# Side-chain swaps in a minibinder against a UPF0102 protein

A phenylalanine flanked by lysines on a helix is the most distinctive residue of this site, which also takes in neighboring strands rich in isoleucine and arginine. The target is UPF0102 protein ENV98_00765, from Bacteria candidate phyla, and the sequence may be one domain of it.

Target sequence: MDPRNLGRLGERVAEKFLKKKGYQILSRNFKRKWGELDLVGKKKGKIIFFEVKTSLEKEGFSPENKINRKKKSQLCKISRLYLSENKFPTETPSQIDIIAITISPNHRIRIRHYQNALEDNYY

Starting 63-residue minibinder: MSLDDVEIELDDGQEEFFEDQYKFLKSLGFSPPEIVLPIYVLLLSDDEGEKEKEYEEFYKMKN

Modelled complex:
């Protein structure tokens, strides 16, 4: 399995799921050489930056495991760039969420949505 | 931080659709993750126009 295809397909699943949950999707794959945003959405006046993780279900592995410190820094930096480039005010309410999609051996999927997942380290 | 944890449920018609598409794509040699996720994209799409766009994108990925 090409890992790039799994991730891209997972992002499509996440987008459809989020739309059903009432999010407006503003951007897909906002990318720079030093970072990227998988999905950007909006709900009730807040901008949400989604990190999407997709994996096969295996014992001992969890795709929702903490994002390391370097990735957290990158996500915060590219999120600020997104807001600036799209002319959102600096104090626009925003947060970073994780969407974890797991494919089970019986071919069902499970979606875990960790809302405001980086709050403890986001200043 | 809060967690919303959902296992996607399929009704009887959706299960039949899934099984038909799964069998077809597997017969073409695709691996299970390459089969499962595109089918769920289609199942979660809201209307036929959106589904047609998804079919086109999937076929472009595979040529």
């Amino acid at each position: 399995m090409d890992p790039r295809n799994l991730g891209r397909l997972g992002e499509r699943v996440a987008e459809k799921f989020l739309k059903k949950k009432g999010y407006q999707i503003l951007s897909r794959n906002f990318k720079r050489k030093w970072g990227e945003l998988d999905l950007v959405g909006k709900k009730k006046g807040k901008i949400i930056f989604f990190e999407v993780k997709t994996s096969l279900e295996k014992e001992g592995f969890s795709p929702e495991n903490k994002i390391n410190r370097k990735k957290k820094s990158q996500l915060c930096k590219i999120s600020r760039l997104y807001l600036s480039e799209n002319k959102f005010p600096t104090e626009t309410p925003s947060q970073i969420d994780i969407i974890a999609i797991t494919i089970s051996p019986n071919h069902r999927i499970r979606i875990r949505h960790y809302q405001n997942a980086l709050e403890d380290n986001y200043y | 931080m809060s967690l919303d944890d959902v296992e996607i449920e399929l009704d009887d018609g959706q299960e039949e659709f899934f099984e038909d598409q799964y069998k077809f794509l597997k017969s073409l040699g695709f691996s299970p993750p390459e089969i499962v996720l595109p089918i769920y994209v289609l199942l979660l799409s809201d209307d036929e126009g959106e589904k047609e766009k998804e079919y086109e994108e999937f076929y472009k990925m595979k040529n």

All structures are computed, and the binding outcomes derive from those models, not from measurement. Each trial applies swaps to the reference, the best binder so far. Swaps always name binder residues.

## The paired strand and the helical face

Trial 1 is Val6Ile/Glu54Gln. Val6, on the binder's strand, touches target Phe17 and pairs its backbone with target Ile111, while Glu54, on the third helix, forms salt bridges with target Arg12 and Lys16. For binding to the target, the pair is predicted to be neutral, and the reference stays. Ile6 keeps valine's contacts, as suits another branched hydrophobe. Gln54 only grazes its partners, suggesting that those bridges are dispensable here.

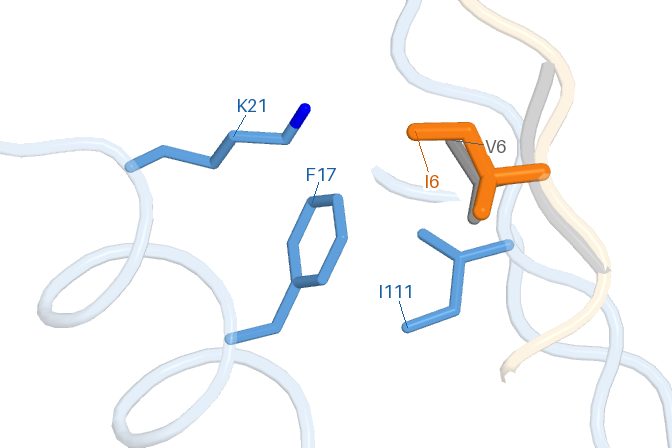
Val6Ile beside target Phe17, Lys21 and Ile111, with the old side chain gray, the new one orange and target residues blue. Each close-up shows one of several predicted models, with close polar atoms joined by dashes; a bond that most other predictions lack is treated as absent in the text.

Trial 2 is Pro32Gln/Leu44Tyr/Ser45Asp. Leu44, on the second helix, rests against target Lys16 and Lys20, while Pro32 and Ser45 skim target His107 and Lys16, respectively. The set is predicted to be strongly unfavorable for binding. None of the new residues holds a steady contact, and binder Ile8 loses target Phe17 and Ile111. Lost packing at position 44 may contribute, though no swap is isolated.

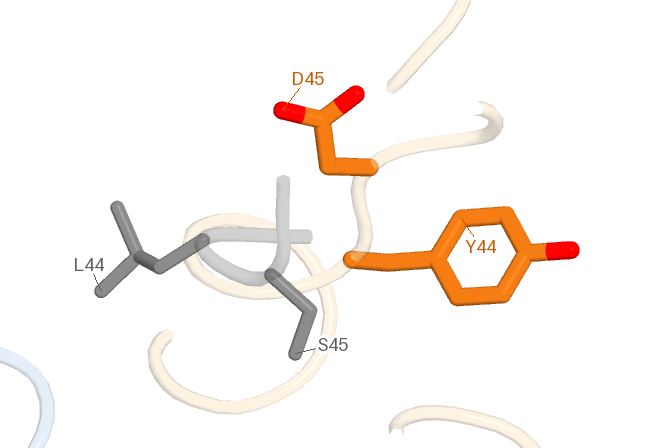
Leu44Tyr and Ser45Asp, with the old binder laid onto the new pose and no target residue close enough to draw.

Trial 3 is Ile8Lys/Leu37Asn. Ile8, just past the strand, contacts target Phe17, Ile109 and Ile111, and Leu37, on the second helix, meets target Leu9, Val13 and Ile103. The predicted affinity falls far below that of the reference. The model finds no reliable placement for the binder, probably because charged and polar groups shed water with little compensation on this nonpolar surface.

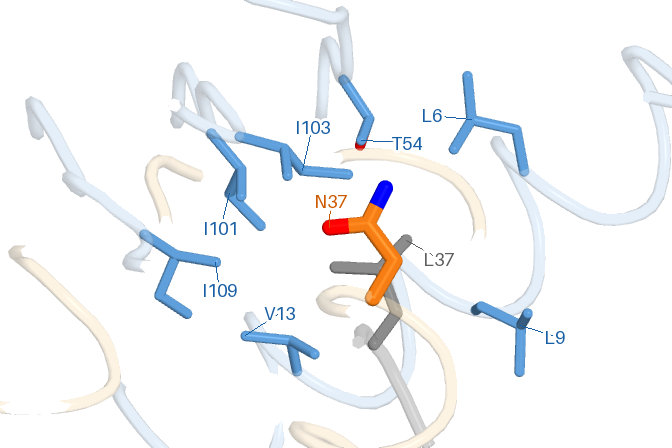
Leu37Asn laid onto the earlier pose, near target Leu9, Val13, Ile103 and Ile109.

Trial 4 is Tyr40Phe/Glu50Trp. Tyr40, on the second helix, lies against target Ile109, and Glu50, on the third, bridges to target Lys16 and Lys19. For binding, the combination is modelled as neutral and is not kept. Phe40 touches target Arg108 as well as Ile109, while Trp50 leans on Lys16 without salt bridges. Both may be harmless, or a gain may offset a loss.

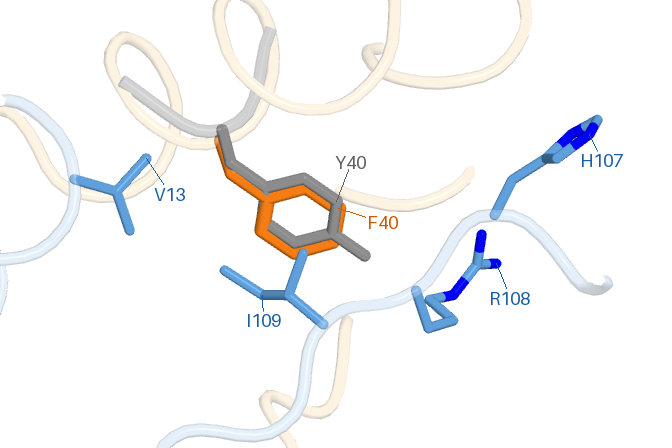
Tyr40Phe with target Val13, His107, Arg108 and Ile109.

## The second helix and its surroundings

Trial 5 is Pro33Leu/Leu37Gly. Pro33 touches target Met1 and Leu56, a turn away from Leu37 and its hydrophobic patch. The pair is computed to be highly unfavorable for binding, and no dependable pose emerges. Glycine removes the packing side chain and tends to loosen helices, a plausible cause, though Leu33 may share responsibility.

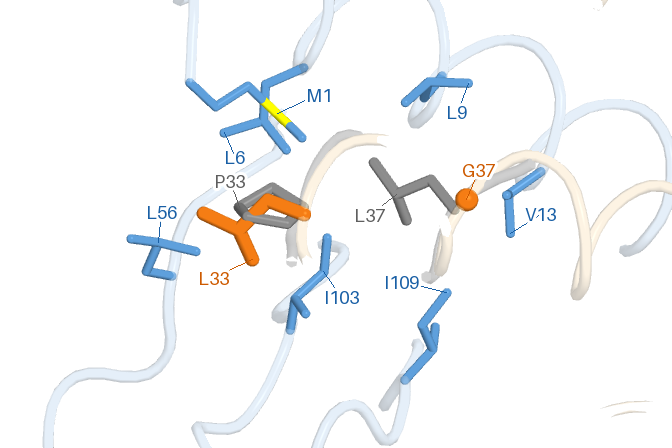
Pro33Leu and Leu37Gly near target Met1, Leu9, Val13, Leu56 and Ile103.

Trial 6 is Glu7Ala/Tyr40Trp/Glu54Tyr. Glu7, on the strand, brushes target Ile109 and Arg110, Tyr40 contacts Ile109, and Glu54 pairs with target Arg12 and Lys16. The modelled affinity trails that of the reference. Ala7 remains marginal, Trp40 adds target Arg108 and a hydrogen bond to the target His107 backbone, and Tyr54 trades salt bridges for packing. Binder Phe58 and Met61 leave target Leu9, so the larger rings may displace the third helix.

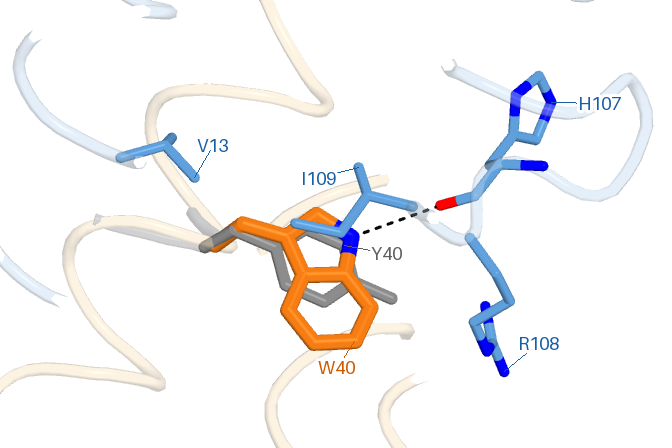
Tyr40Trp among target Val13, His107, Arg108 and Ile109.

Trial 7 is Met1Phe/Phe18Tyr/Pro32His. Binder Met1 lies on target Tyr114, Asn116 and Ala117, while Phe18, on the first helix, contacts target His107 and Pro32 grazes it. For binding to the target, the set is expected to be neutral, leaving the reference unchanged. Phe1 retains only Tyr114. Tyr18 and His32 hydrogen-bond to target His107 and the target Ser104 backbone, respectively, but binder Tyr22 loses its bond to His107, so gains and losses may cancel.

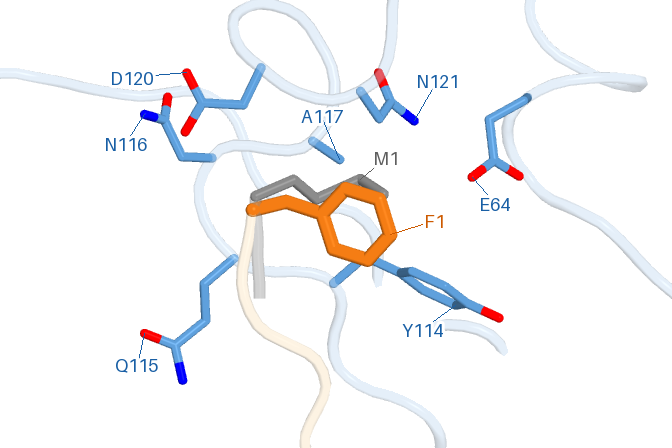
Met1Phe beside target Tyr114, Gln115, Asn116 and Ala117.

Trial 8 is Leu3Phe/Val41Ile/Glu54Asp. Leu3, ahead of the strand, contacts target Arg112 and Tyr114. Val41, on the second helix, meets target Arg12, Val13 and Lys16, and Glu54 bridges to Arg12 and Lys16. The set is predicted to be unfavorable for binding. Phe3 keeps only Tyr114, Ile41 adds target Leu9, and Asp54 retains its bridges but stops packing on Lys16. These modest changes do not clearly explain the decline.

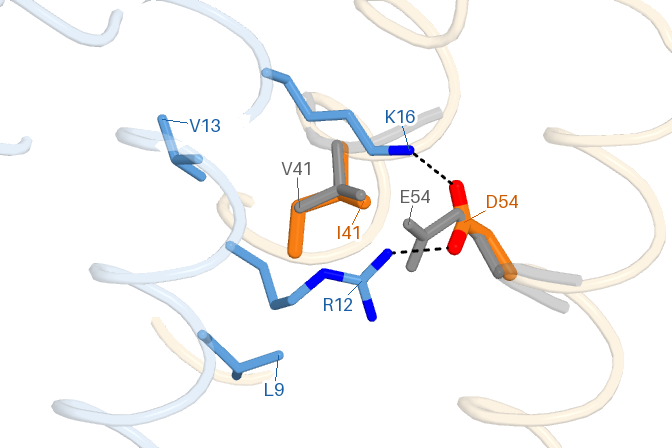
Val41Ile and Glu54Asp facing target Leu9, Arg12, Val13 and Lys16.

Trial 9 is Val36Ile/Glu54Asp/Glu56Lys. Val36, on the second helix, touches target Ile103 and His107, Glu54 has the bridges just described, and Glu56 has no stable partner. The computed affinity roughly equals that of the reference, which stays. Ile36 and Asp54 keep the same partners, and Lys56 finds none. Aspartate at 54 therefore appears tolerable in this setting.

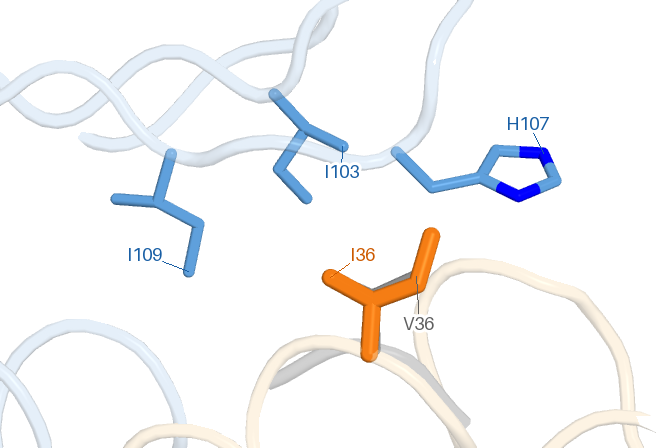
Val36Ile next to target Ile103, His107 and Ile109.

## The lysine rim and the hydrophobic patch

Trial 10 is Phe18Ile/Leu44Ile/Asp46Glu. Phe18 contacts target His107, Leu44 spans target Lys16 and Lys20, and the loop residue Asp46 forms a salt bridge with Lys20. For binding, the set is predicted to be detrimental. Ile18 still touches His107, but Ile44 reaches only Lys16, and Glu46 exchanges the bridge for packing and a hydrogen bond to the Lys20 backbone. The original side chains may fit this lysine better.

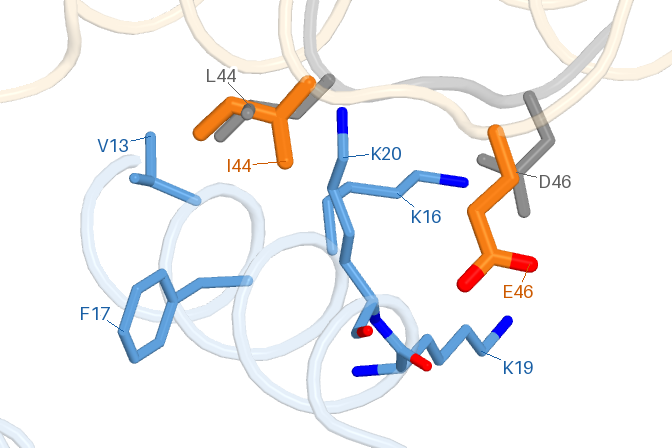
Leu44Ile and Asp46Glu near target Lys16, Phe17, Lys19 and Lys20.

Trial 11 is Tyr40Asp/Glu50Leu, replacing the ring on target Ile109 and the acid paired with target Lys16 and Lys19. The pair is modelled as very unfavorable for binding, and the binder cannot be placed with confidence. Position 50 lost its charge without overall penalty in trial 4, so a carboxylate against nonpolar Ile109 is the likelier cause.

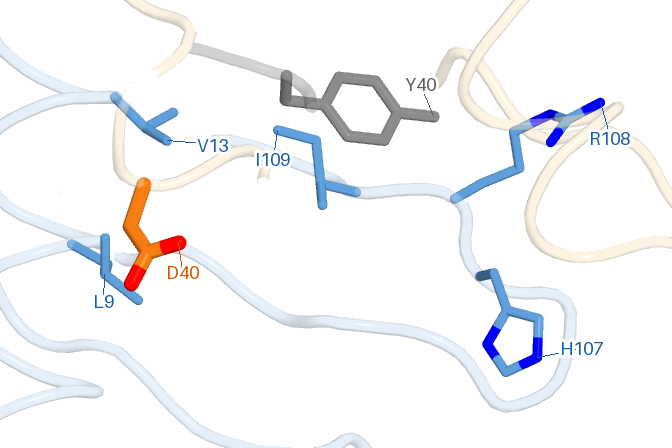
Tyr40Asp laid onto the earlier pose, near target Val13, His107, Arg108 and Ile109.

Trial 12 is Val6Tyr/Leu37Trp/Leu44Gly. Val6 touches target Phe17, Leu37 covers target Leu9, Val13 and Ile103, and Leu44 lies along target Lys16 and Lys20. The expected affinity is below that of the reference. Tyr6 adds target Lys21, and Trp37 extends to target Gly10, Thr54, Ile101 and Ile109. Gly44, however, scarcely reaches the lysines, and binder Asp46 loses its bridge. Extra bulk may preserve docking without making up for the weakened rim.

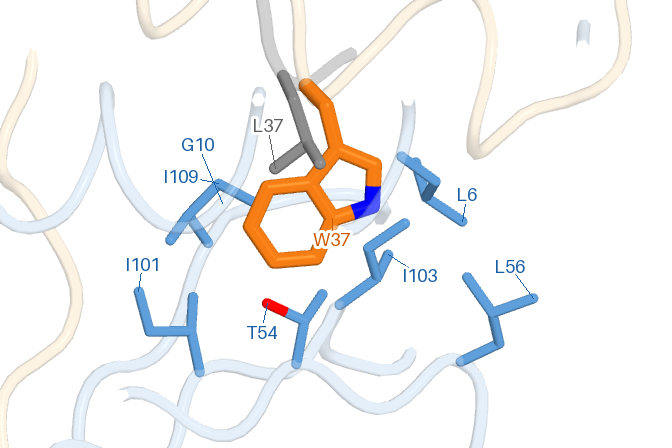
Leu37Trp among target Gly10, Thr54, Ile101, Ile103 and Ile109.

Trial 13 is Leu3Phe/Tyr40Phe/Val41Ile. Leu3 contacts target Arg112 and Tyr114, Tyr40 contacts target Ile109, and Val41 contacts target Arg12, Val13 and Lys16. For binding to the target, the set is predicted to be beneficial, and it becomes the reference. Phe3 keeps both partners, Phe40 adds target Arg108, and Ile41 gains target Leu9 while releasing Lys16. Better nonpolar packing is a plausible reason. Each swap appeared earlier without a gain, so the benefit seems to depend on the combination.

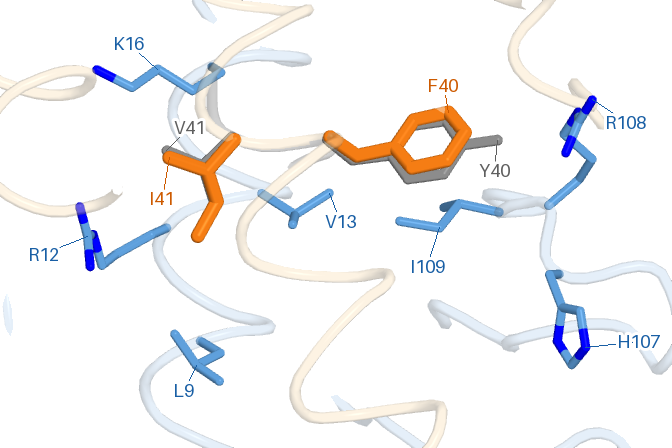
Val41Ile and Tyr40Phe against target Leu9, Arg12, Val13, Arg108 and Ile109.

## The strand edge and the charged contacts

Trial 14 is Ser2Arg/Glu19Leu. Ser2 shares a backbone hydrogen bond with target Gln115, and Glu19, on the first helix, skims target Arg108. The pair is computed to be neutral for binding and is set aside. Arg2 loses the bond and only brushes the target, while Leu19 has no lasting contact. Both positions appear peripheral.

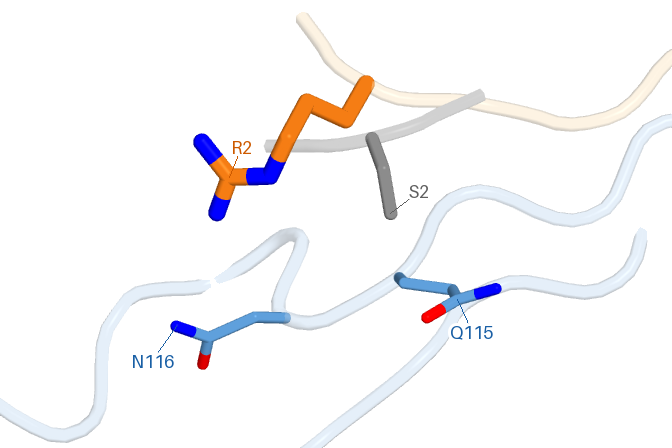
Ser2Arg beside target Gln115 and Asn116.

Trial 15 is Phe3Tyr/Val6Glu/Leu10Gly. Phe3 rests on target Arg112 and Tyr114, Val6 pairs its backbone with target Ile111, and the loop residue Leu10 touches target Arg108. The predicted affinity trails that of the reference. Tyr3 keeps its partners, and Glu6 adds target Phe17 and a bridge to target Lys21. Gly10 loses Arg108, as does the salt bridge from binder Glu15. A looser loop or a charge beside Phe17 could be responsible.

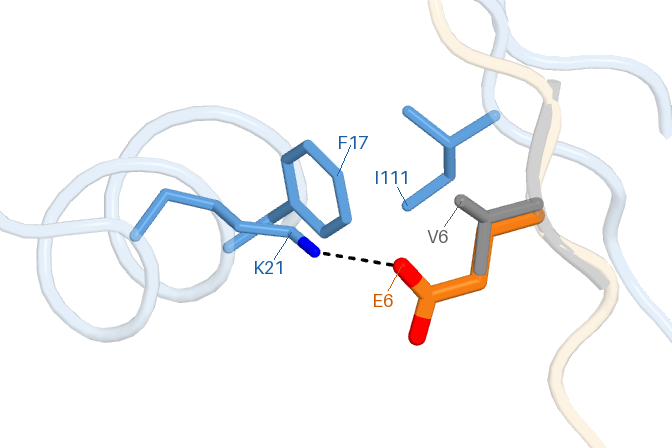
Val6Glu with target Phe17, Lys21 and Ile111.

Trial 16 is Asp5Glu/Gln21Lys. Asp5, on the strand, bridges to target Arg110 and touches target Arg112, while Gln21, on the first helix, has no steady partner. For binding, the pair is modelled as beneficial, and both swaps enter the reference. Glu5 packs against and forms salt bridges with both arginines, whereas binder Lys21 stays clear of the target. Glutamate's longer reach is the likely source, though it is not tested alone.

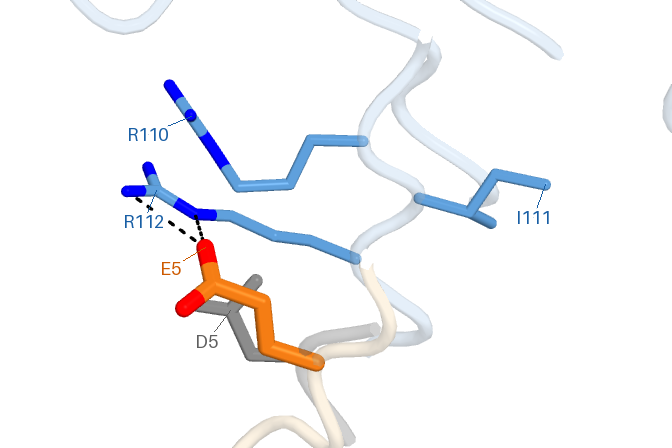
Asp5Glu facing target Arg110, Ile111 and Arg112.

Trial 17 is Asp4Glu/Glu54Asp. Asp4 pairs its backbone with target His113 and hydrogen-bonds to target Gln115, and Glu54 engages target Arg12 and Lys16. The pair is predicted to be strongly unfavorable for binding. Glu4 keeps the backbone pairing but loses Gln115, while Asp54 keeps its bridges without the Lys16 packing. The lost hydrogen bond may matter, but the contacts scarcely account for so large a drop.

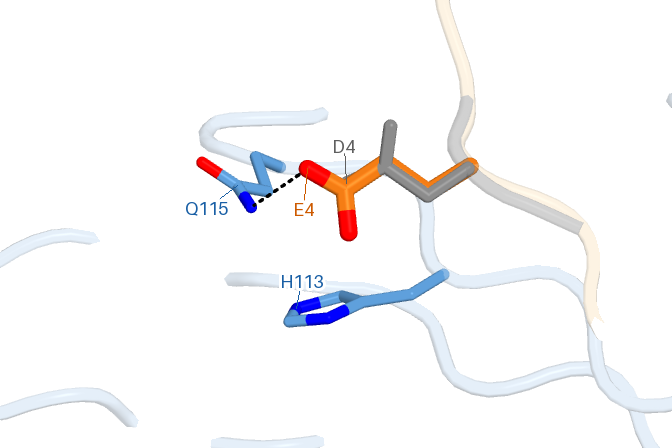
Asp4Glu beside target His113 and Gln115.

Trial 18 is Asp4Glu/Glu15Asp/Met61Gly. Asp4 bonds to target His113 and Gln115, binder Glu15 on the first helix bridges to target Arg108, and Met61 now lacks a stable contact. The computed affinity falls well short of the reference's. Glu4 again loses Gln115, this time bridging to target Lys21. Asp15 keeps Arg108, and Gly61 stays out of contact. The repeated decline casts suspicion on Glu4, although aspartate and glycine may also weaken the binder's helices.

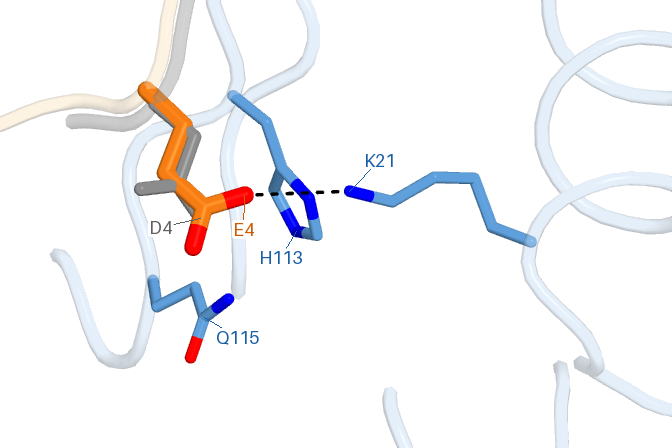
Asp4Glu with target Lys21, His113 and Gln115.

Trial 19 is Glu15Gln/Glu54Asp, altering the acids that bridge to target Arg108 and to target Arg12 and Lys16, respectively. For binding to the target, the pair is predicted to be highly detrimental. Gln15 offers Arg108 a hydrogen bond in place of the salt bridge, and Asp54 keeps its bridges. The lost charge may contribute, as may Asp54, despite its tolerance in trial 9.

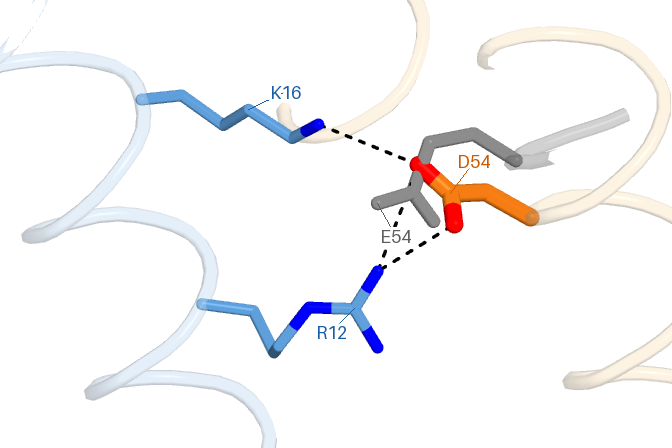
Glu54Asp facing target Arg12 and Lys16.

## What the target favors

The best design comes from trial 16 and carries Leu3Phe/Asp5Glu/Gln21Lys/Tyr40Phe/Val41Ile. Its interface is modelled with confidence, and its predicted binding far exceeds that of the start.

Final sequence: MSFDEVEIELDDGQEEFFEDKYKFLKSLGFSPPEIVLPIFILLLSDDEGEKEKEYEEFYKMKN

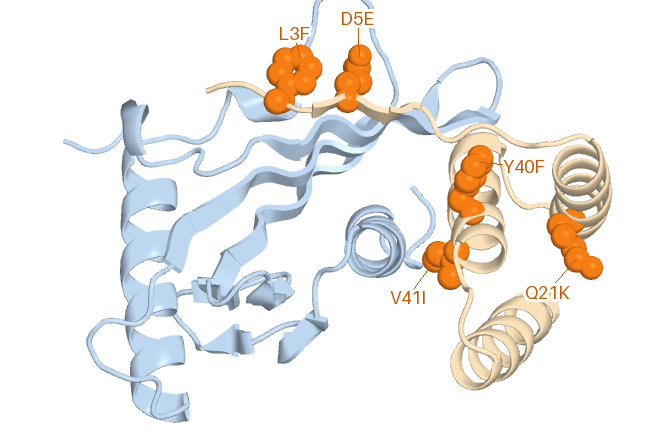
The final complex, with the target pale blue, the binder pale orange and side chains that differ from the start as orange spheres.

The predictions favor a binder strand whose residues 4, 6 and 8 pair with the backbone of target His113, Ile111 and Ile109. Along it, they favor aspartate at 4 for target Gln115, glutamate at 5 for target Arg110 and Arg112, and branched hydrophobes at 6 and 8. Phenylalanine at 3 covers target Tyr114.

On the second helix, they favor Leu37, Phe40 and Ile41 over target Leu9, Val13, Ile103 and Ile109, with binder Leu44 along target Lys16 and Lys20. Acids at binder positions 15, 46, 50 and 54 complement the basic rim, although 50 and 54 can each lose their charge in some settings.

The predictions argue most strongly against polar or charged residues at 8, 37 and 40, glycine at 37, and glutamate at 4. Replacing Leu44 or binder Glu15 also accompanies losses, as does aspartate at 54 in most settings. Because every trial combines swaps, these preferences remain inferences.